Student: The target is bacterial methylated-DNA--protein-cysteine methyltransferase: MFRSKKIQTPLGEMLAIKSEKGLCMLEFFDGKSTEKQLKEIENLGEILEKDDEILNRLETELNNYFKGNLKEFTIPLDLIGTDFQKKVWNELIKIPFGETRSYKDQSIAVGDLLAIRAVANANGKNKIAIVVPCHRVIGSDGSLTGYAGGKKRKQFLLELESKQLNLF

The starting nanobody is: DVQLQASGGGSVQAGGSLRLSCVASQNFTIDWMAGWYRQVPGSQRERVALILRDHPVYAGSVEGRFTISRDNAKNSIYLQMNNLKPEDSAVYYCRALDDNSYWGQGTQVTVSS

Modelled complex:
């Protein structure tokens, strides 16, 4: 049983979906992977658009995040994916608000420098935008490619989180 | 080439107000993200206020005193600065972000005790 909520944000409308265990999807409706990710969840069970305490708390936390007033989300997560994907996504969660990693450094944190391509692929399959902060991983040259919500959204999220100019 | 023209700086006593303006050239429309930044000599530029379409974000030190706004008809952003303090003294820069980052020339704000 899954529950869903539509959440308005300054970056556009997002679809949030939770399981019994926690948030399993948060994506922009016009995101490149959103339709595919939604179908993956639909194959696992019925989705009901219904108010839920955790989804309402998520909306509150997102509103505070976009005001710059929230640096850490407290929403319980249900990471749905392969063991390797979950390992990558759990390492993403460790990147603090206002900090970034290169794809190389993220591969080292995951435990294998030679896995850069696999780590980048797993980053791109993150279903929980913002809360699992794949936007905080950038190219070693500072490039902002590889974000499912698009470069402009990634640019804004990084700028929102920075006290000082981190992007050129 | 894109030009951002910042203006409105000056000297004011503590408690006073100033309004900064930033106008983009005709070949660019401010329609995504823009902001105001400030720099004290010897420090990096710091974000003062950011606006994404109609959504403002403020540094904690200026929240409640400063207001960023946008006027699409004039292709401009503004920073209304009220209840100014000596620690607000800095060179203020406007910035517009799209596929590229564009900066205006700095405008000096000096707040005296």
């Amino acid at each position: 049983m899954f529950r869903s909520k539509k959440i308005q944000t300054p970056l556009g409308e997002m679809l949030a979906i939770k399981s019994e265990k926690g948030l399993c999807m948060l994506e922009f409706f016009d995101g490149k992977s959103t339709e595919k990710q939604l179908k993956e969840i639909e194959n696992l069970g019925e989705i009901l658009e219904k108010d839920d305490e955790i989804l309402n708390r998520l909306e509150t936390e997102l509103n505070n995040y976009f005001k710059g007033n929230l640096k850490e989300f407290t929403i319980p997560l249900d990471l749905i994916g392969t063991d390797f994907q979950k390992k990558v996504w759990n390492e993403l969660i460790k990147i603090p608000f206002g900090e970034t990693r290169s794809y190389k450094d993220q591969s080292i944190a995951v435990g294998d420098l030679l896995a850069i391509r696999a780590v980048a692929n797993a980053n791109g399959k993150n279903k929980i935008a913002i809360v699992v902060p794949c936007h905080r991983v950038i190219g070693s040259d500072g490039s902002l490619t590889g974000y499912a919500g698009g470069k402009k959204r990634k640019q804004f999220l990084l700028e929102l989180e920075s006290k000082q100019l981190n992007l050129f | 080439d894109v030009q951002l023209q910042a203006s409105g700086g000056g000297s004011v006593q503590a408690g006073g107000s100033l309004r900064l303006s930033c106008v983009a050239s005709q070949n660019f429309t401010i329609d995504w993200m823009a902001g105001w930044y400030r720099q004290v000599p010897g420090s990096q530029r710091e974000r003062v206020a950011l606006i994404l379409r109609d959504h403002p974000v403020y540094a904690g030190s200026v929240e409640g005193r400063f207001t960023i706004s946008r006027d699409n008809a004039k292709n401009s952003i503004y920073l209304q600065m009220n209840n100014l303090k000596p620690e607000d003294s800095a060179v203020y820069y406007c910035r517009a972000l799209d596929d590229n980052s564009y900066w205006g020339q700095g405008t000096q704000v000096t707040v005296s005790s």

Tutor: All structures and binding outcomes here are computed rather than measured.

Student: Numbering sequentially along each chain, does the binder bind better with serine 101 to threonine?

Tutor: No, predicted binding is about the same. Neither side chain at this CDR3 position keeps a steady target contact, and framework Gln44 loses its contact with target Gln164. The starting design remains the parent sequence.

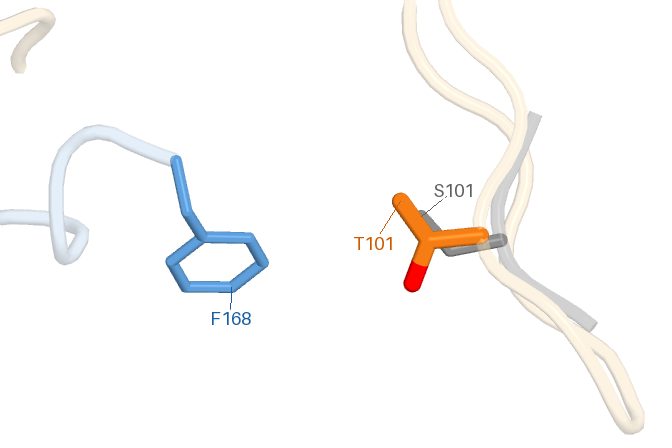
Serine 101 to threonine near target Phe168, with the old side chain gray, the new one orange and the target blue. Here and below, any dashes link polar atoms that lie close in one sampled model; the text goes by what most predictions agree on, which may be fewer bonds.

Student: Suppose leucine 52 to valine, arginine 95 to histidine and serine 101 to threonine are introduced together. What happens to binding?

Tutor: It is predicted to improve, and this variant becomes the parent sequence. In CDR2, the smaller Val52 still rests against target Leu11 and Phe156 but leaves Pro10. In CDR3, His95 replaces a salt bridge to target Glu159 with a hydrogen bond and packing, while Thr101 grazes target Gln155. Elsewhere, binder Trp32 gains contacts with target Lys152 and Arg153, and binder Asp98 loses its salt bridge. This variant alone cannot tell us which edit helps.

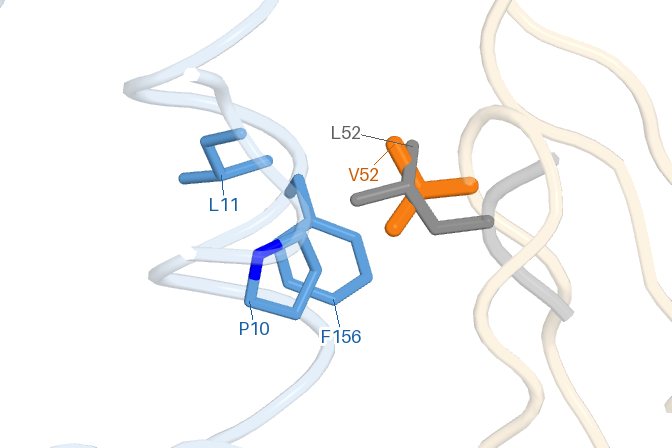
Leucine 52 to valine beside target Pro10, Leu11 and Phe156.

Student: Is binding gained or reduced with methionine 33 to valine and arginine 53 to glutamate?

Tutor: Sharply reduced in the prediction, with no reliable binding pose. Met33 in CDR1 lies against target Phe156 and Glu159, which valine may be too short to reach. Arg53 in CDR2 only brushes the target's Pro10 loop, but reversing its charge could also matter.

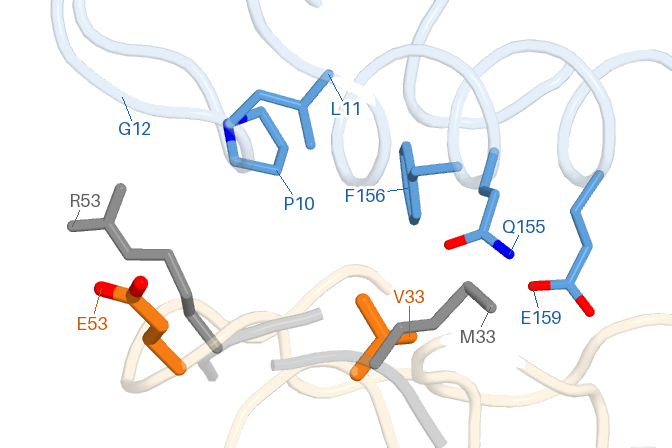
Methionine 33 to valine and arginine 53 to glutamate, with target Pro10, Leu11, Phe156 and Glu159.

Student: Imagine the parent sequence with valine 57 to glutamate, leucine 97 to threonine and aspartate 99 to glutamine. How does affinity compare?

Tutor: Predicted affinity is much lower, and the placement is uncertain. In the parent sequence, Val57 touches target Leu160, Leu97 meets target Gln155, and Asp99's backbone hydrogen-bonds to target Lys151. Making two hydrophobic contact residues polar may explain the loss.

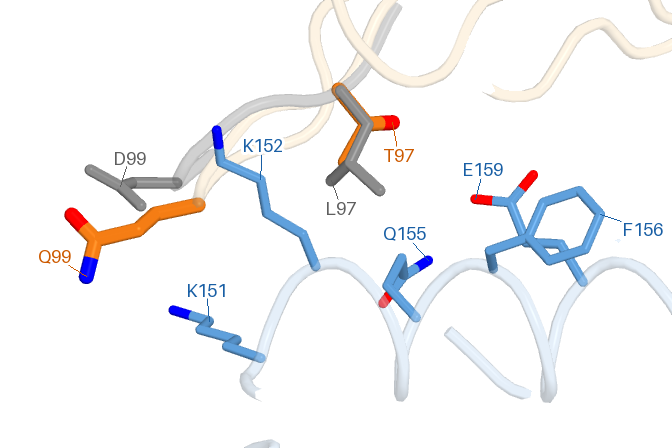
Aspartate 99 to glutamine and leucine 97 to threonine, overlaid on the earlier pose near target Lys151 and Gln155.

Student: Does the binder bind better with proline 56 to glutamate?

Tutor: Yes, it is predicted to, and the edit is carried forward. Neither residue at this CDR2 position steadily touches the target, so contacts don't explain the gain.

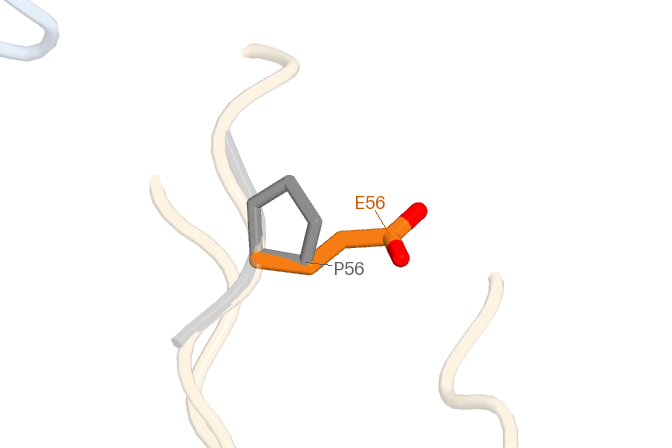
Proline 56 to glutamate, with no target residue close enough to draw.

Student: Suppose we introduce leucine 50 to valine and aspartate 98 to arginine. What happens?

Tutor: Modelled binding weakens greatly, and no convincing complex forms. Leu50 in CDR2 sits against target Glu159, and valine has less reach. Binder Asp98 skims target Lys152, which might repel an arginine. Either edit could be responsible.

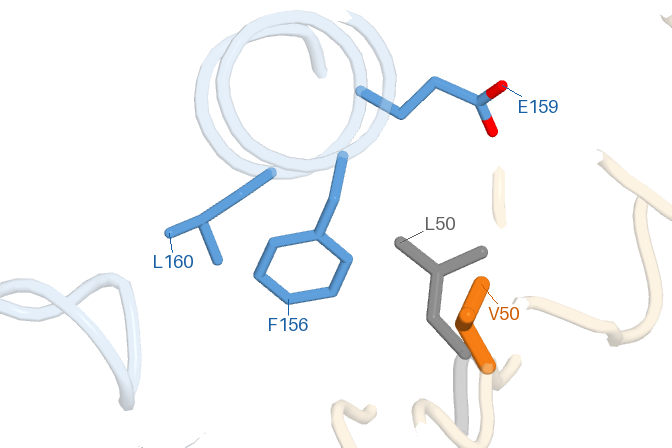
Leucine 50 to valine, overlaid on the earlier pose near target Phe156, Glu159 and Leu160.

Student: Is binding gained or reduced with valine 52 to threonine, histidine 55 to tyrosine and leucine 97 to methionine?

Tutor: Predicted binding is greatly reduced, without a dependable pose. Threonine would bring a hydroxyl to the target's hydrophobic Leu11 and Phe156. His55 in CDR2 nestles against target Pro10 and Phe66 and hydrogen-bonds to the latter's backbone, a fit that the larger tyrosine may spoil. The methionine's effect can't be separated out.

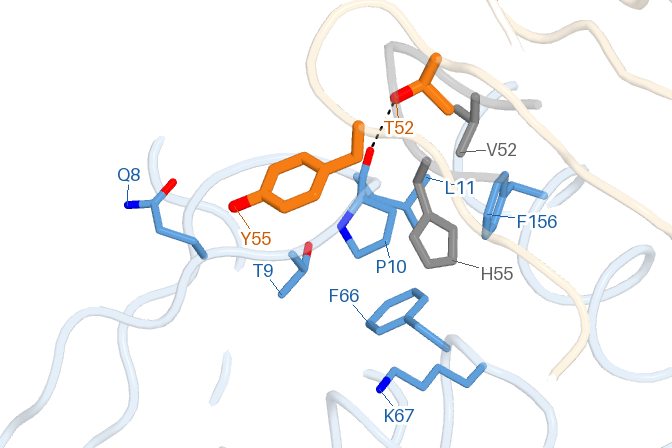
Histidine 55 to tyrosine and valine 52 to threonine, with target Pro10, Leu11, Phe66 and Phe156.

Student: Imagine a variant differing from the parent sequence only by histidine 95 to arginine. How does its affinity compare?

Tutor: Computed affinity is far lower, so His95 stays. Arginine restores the salt bridge to target Glu159, but binder Trp32, Tyr37 and Val52 lose their packing against target Arg153, Leu165 and Leu11, respectively. The compact ring probably lets the surrounding interface settle better, which suggests it contributes to the earlier three-edit gain.

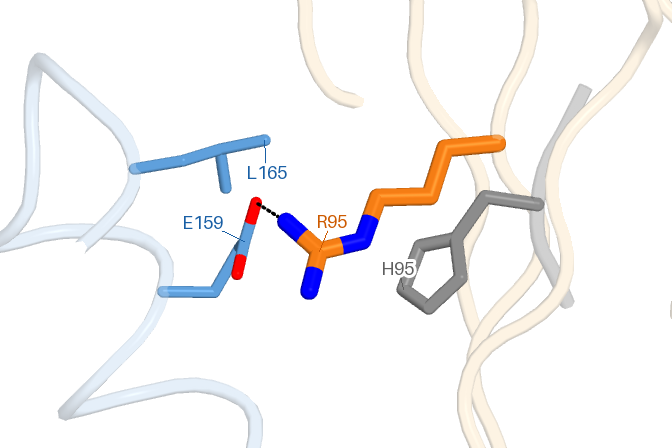
Histidine 95 to arginine beside target Glu159 and Leu165.

Student: Does the binder bind better with leucine 97 to tryptophan and aspartate 98 to serine?

Tutor: Yes, predicted binding is better, and both edits join the parent sequence. Where Leu97 meets only target Gln155, Trp97 spreads across target Lys152, Gln155, Phe156 and Glu159 and hydrogen-bonds to the Lys152 backbone. Ser98, like the aspartate, hardly touches that lysine. The broad ring covering the helix is the likelier cause, though it isn't tested alone.

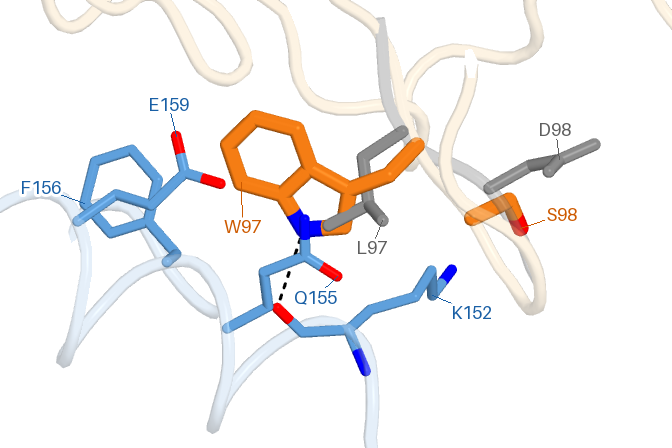
Leucine 97 to tryptophan and aspartate 98 to serine, with target Lys152, Gln155, Phe156 and Glu159.

Student: Suppose aspartate 31 to valine and valine 52 to isoleucine are introduced. What happens?

Tutor: Binding is expected to weaken severely, and no pose is trustworthy. Valine cannot keep the salt bridge from Asp31 in CDR1 to target Lys152. Isoleucine may also fit awkwardly where Val52 now meets target Pro10, Leu11 and Phe156.

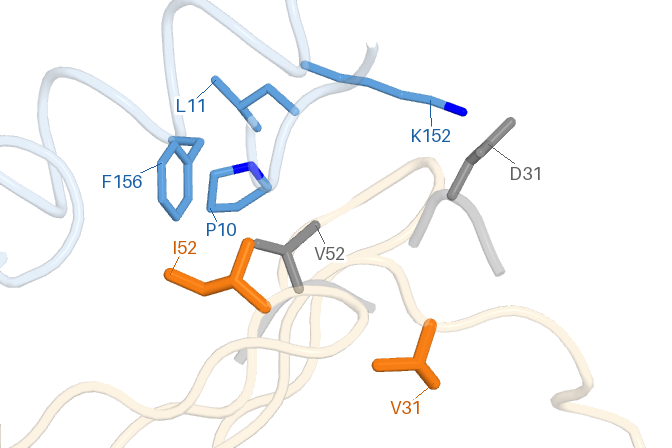
Valine 52 to isoleucine and aspartate 31 to valine, with target Pro10, Leu11, Lys152 and Phe156.

Student: Is binding gained or reduced with valine 52 to leucine and serine 98 to glutamine?

Tutor: Neither; the prediction is roughly unchanged, so the parent sequence stays. Leu52 covers the same hydrophobic target patch as valine, and Gln98 gives up only a glancing contact with target Lys152.

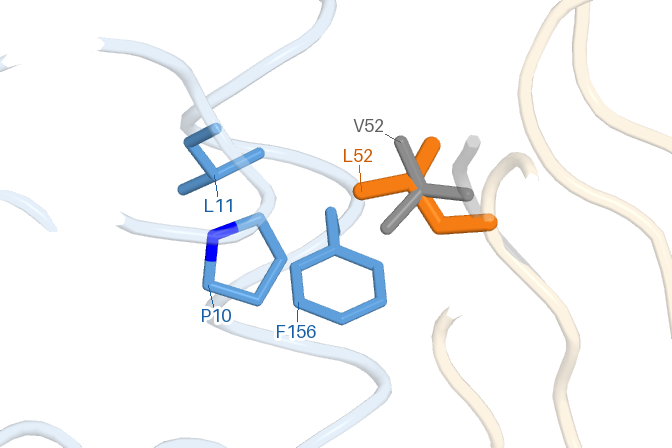
Valine 52 to leucine beside target Pro10, Leu11 and Phe156.

Student: Imagine a variant with leucine 50 to isoleucine, histidine 55 to phenylalanine and aspartate 99 to leucine. How does affinity compare?

Tutor: Modelled affinity is much lower, with no clear docking position. Phenylalanine cannot make histidine's hydrogen bond to target Phe66. Isoleucine branches closer to the backbone, possibly disturbing Leu50's fit against target Phe156 and Glu159, and Leu99 removes a negative charge near target Lys151 and Lys152.

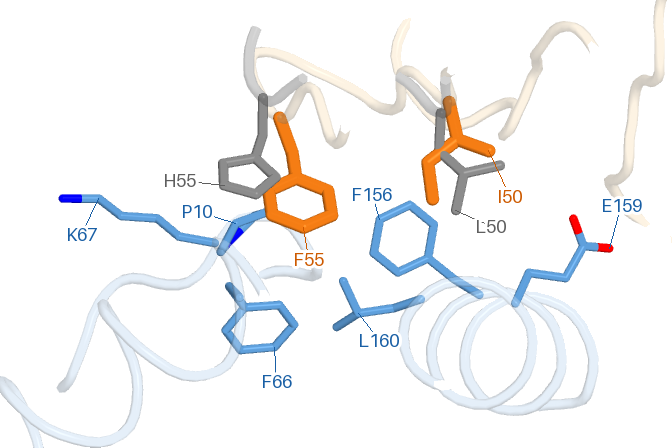
Histidine 55 to phenylalanine and leucine 50 to isoleucine, overlaid on the earlier pose near target Pro10, Phe66, Phe156 and Glu159.

Student: Does the binder bind better with aspartate 31 to leucine, serine 98 to aspartate and threonine 101 to tyrosine?

Tutor: No, predicted binding is far worse. The salt bridge to target Lys152 moves from binder position 31 to 98, while Tyr101 keeps threonine's hydrogen bond to target Gln155. Binder Val52 and His95 lose packing against target Leu11 and Glu159, respectively. A bridge from another loop may be a poor substitute, or the bulky tyrosine may shift the fit.

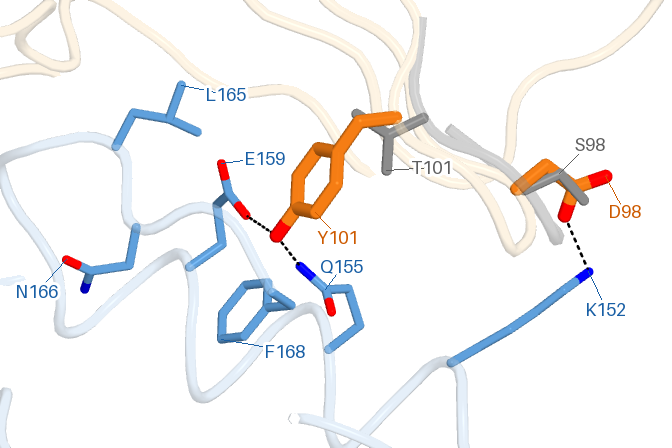
Threonine 101 to tyrosine and serine 98 to aspartate near target Lys152 and Gln155, with the old binder overlaid on the new pose.

Student: Suppose we introduce arginine 53 to valine, histidine 55 to phenylalanine and serine 98 to arginine. What happens?

Tutor: Computed binding falls steeply, leaving the pose unresolved. Binder Arg53 only grazes target Pro10, so likelier causes are losing His55's hydrogen bond and placing a positive charge near target Lys152.

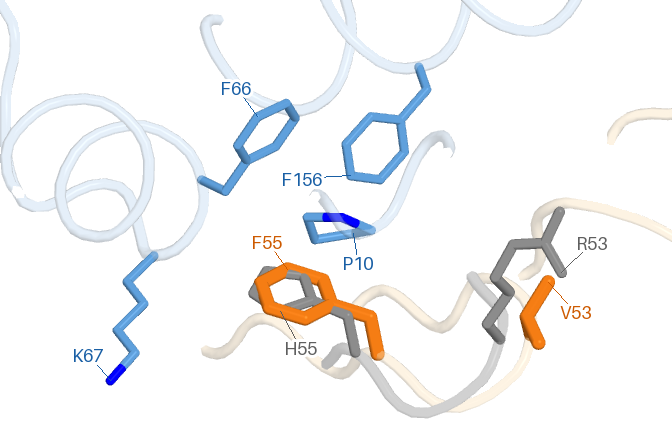
Histidine 55 to phenylalanine and arginine 53 to valine, with target Pro10 and Phe66.

Student: Is binding gained or reduced with aspartate 31 to tryptophan, leucine 50 to lysine and aspartate 99 to asparagine?

Tutor: Heavily reduced in the prediction, with no credible pose. The binder loses acidic groups near the target's lysines, including Asp31's salt bridge, and Lys50 might bury a charge against target Phe156.

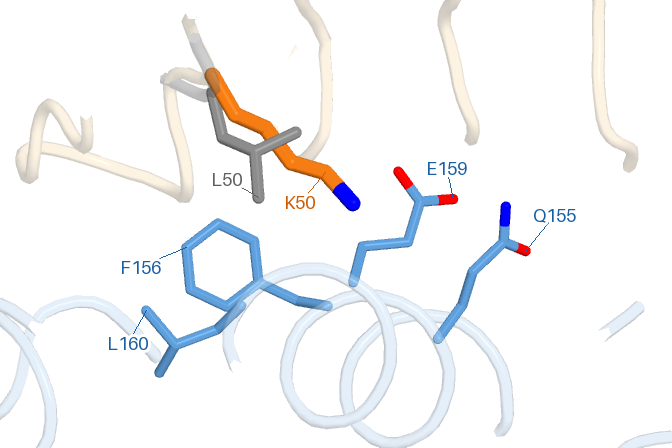
Leucine 50 to lysine, overlaid on the earlier pose near target Phe156, Glu159 and Leu160.

Student: Imagine only histidine 55 to asparagine and aspartate 99 to glycine. How does affinity compare?

Tutor: Expected affinity is far below the parent sequence's, and the pose is uncertain. Asparagine can hydrogen-bond but lacks the ring that lies against target Pro10 and Phe66. Glycine may loosen CDR3, and it removes a charge near target Lys151 and Lys152.

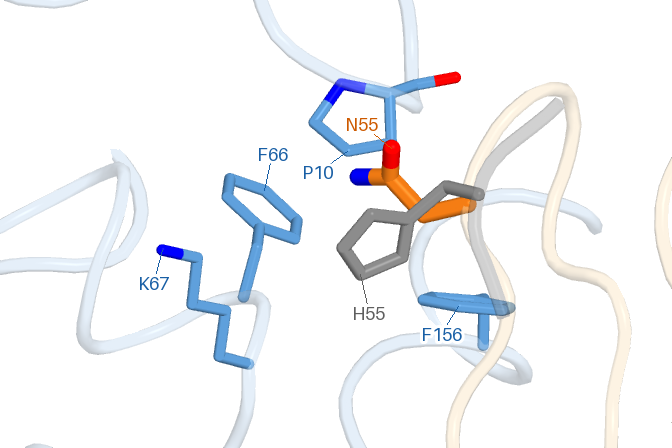
Histidine 55 to asparagine, overlaid on the earlier pose near target Pro10 and Phe66.

Student: Which design is best overall?

Tutor: The one combining leucine 52 to valine, proline 56 to glutamate, arginine 95 to histidine, leucine 97 to tryptophan, aspartate 98 to serine and serine 101 to threonine. It is predicted to bind far better than the start, with a confidently modelled interface.

Its sequence is: DVQLQASGGGSVQAGGSLRLSCVASQNFTIDWMAGWYRQVPGSQRERVALIVRDHEVYAGSVEGRFTISRDNAKNSIYLQMNNLKPEDSAVYYCHAWSDNTYWGQGTQVTVSS

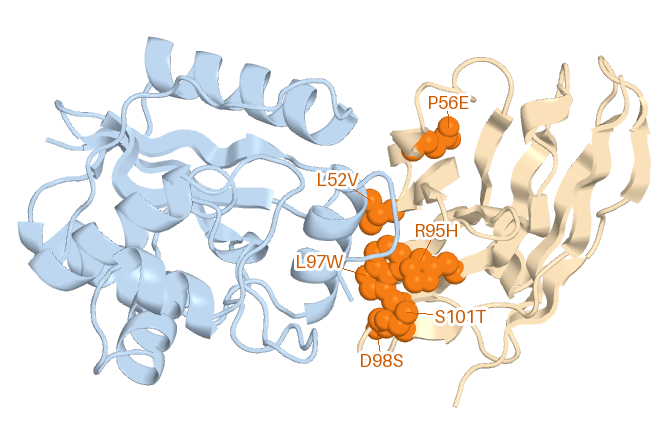
The final complex, with the target pale blue, the binder pale orange and side chains that differ from the start as orange spheres.

Student: What does this target want from a binder?

Tutor: The predictions favor close packing along the target helix from Lys152 to Leu160. The binder supplies a broad aromatic Trp97, hydrophobic Met33, Leu50 and Val57, an acidic Asp31 for target Lys152, and histidine rather than arginine at 95 for target Glu159. Beside that helix, valine or leucine at 52 suits target Pro10 and Leu11, and His55 offers target Phe66 both a ring and a hydrogen bond. Glutamate is favored over proline at 56 despite making no steady contact.

The unedited framework residues Tyr37, Gln44, Arg45, Arg47 and Trp103 hold the target stretch from Glu159 to Asn166. The predictions disfavor variants that replace Asp31 or His55, put arginine at 98, shorten Met33 or Leu50, or make hydrophobic contacts polar. Those warnings come from combined edits, so each is less certain than the preference for His95.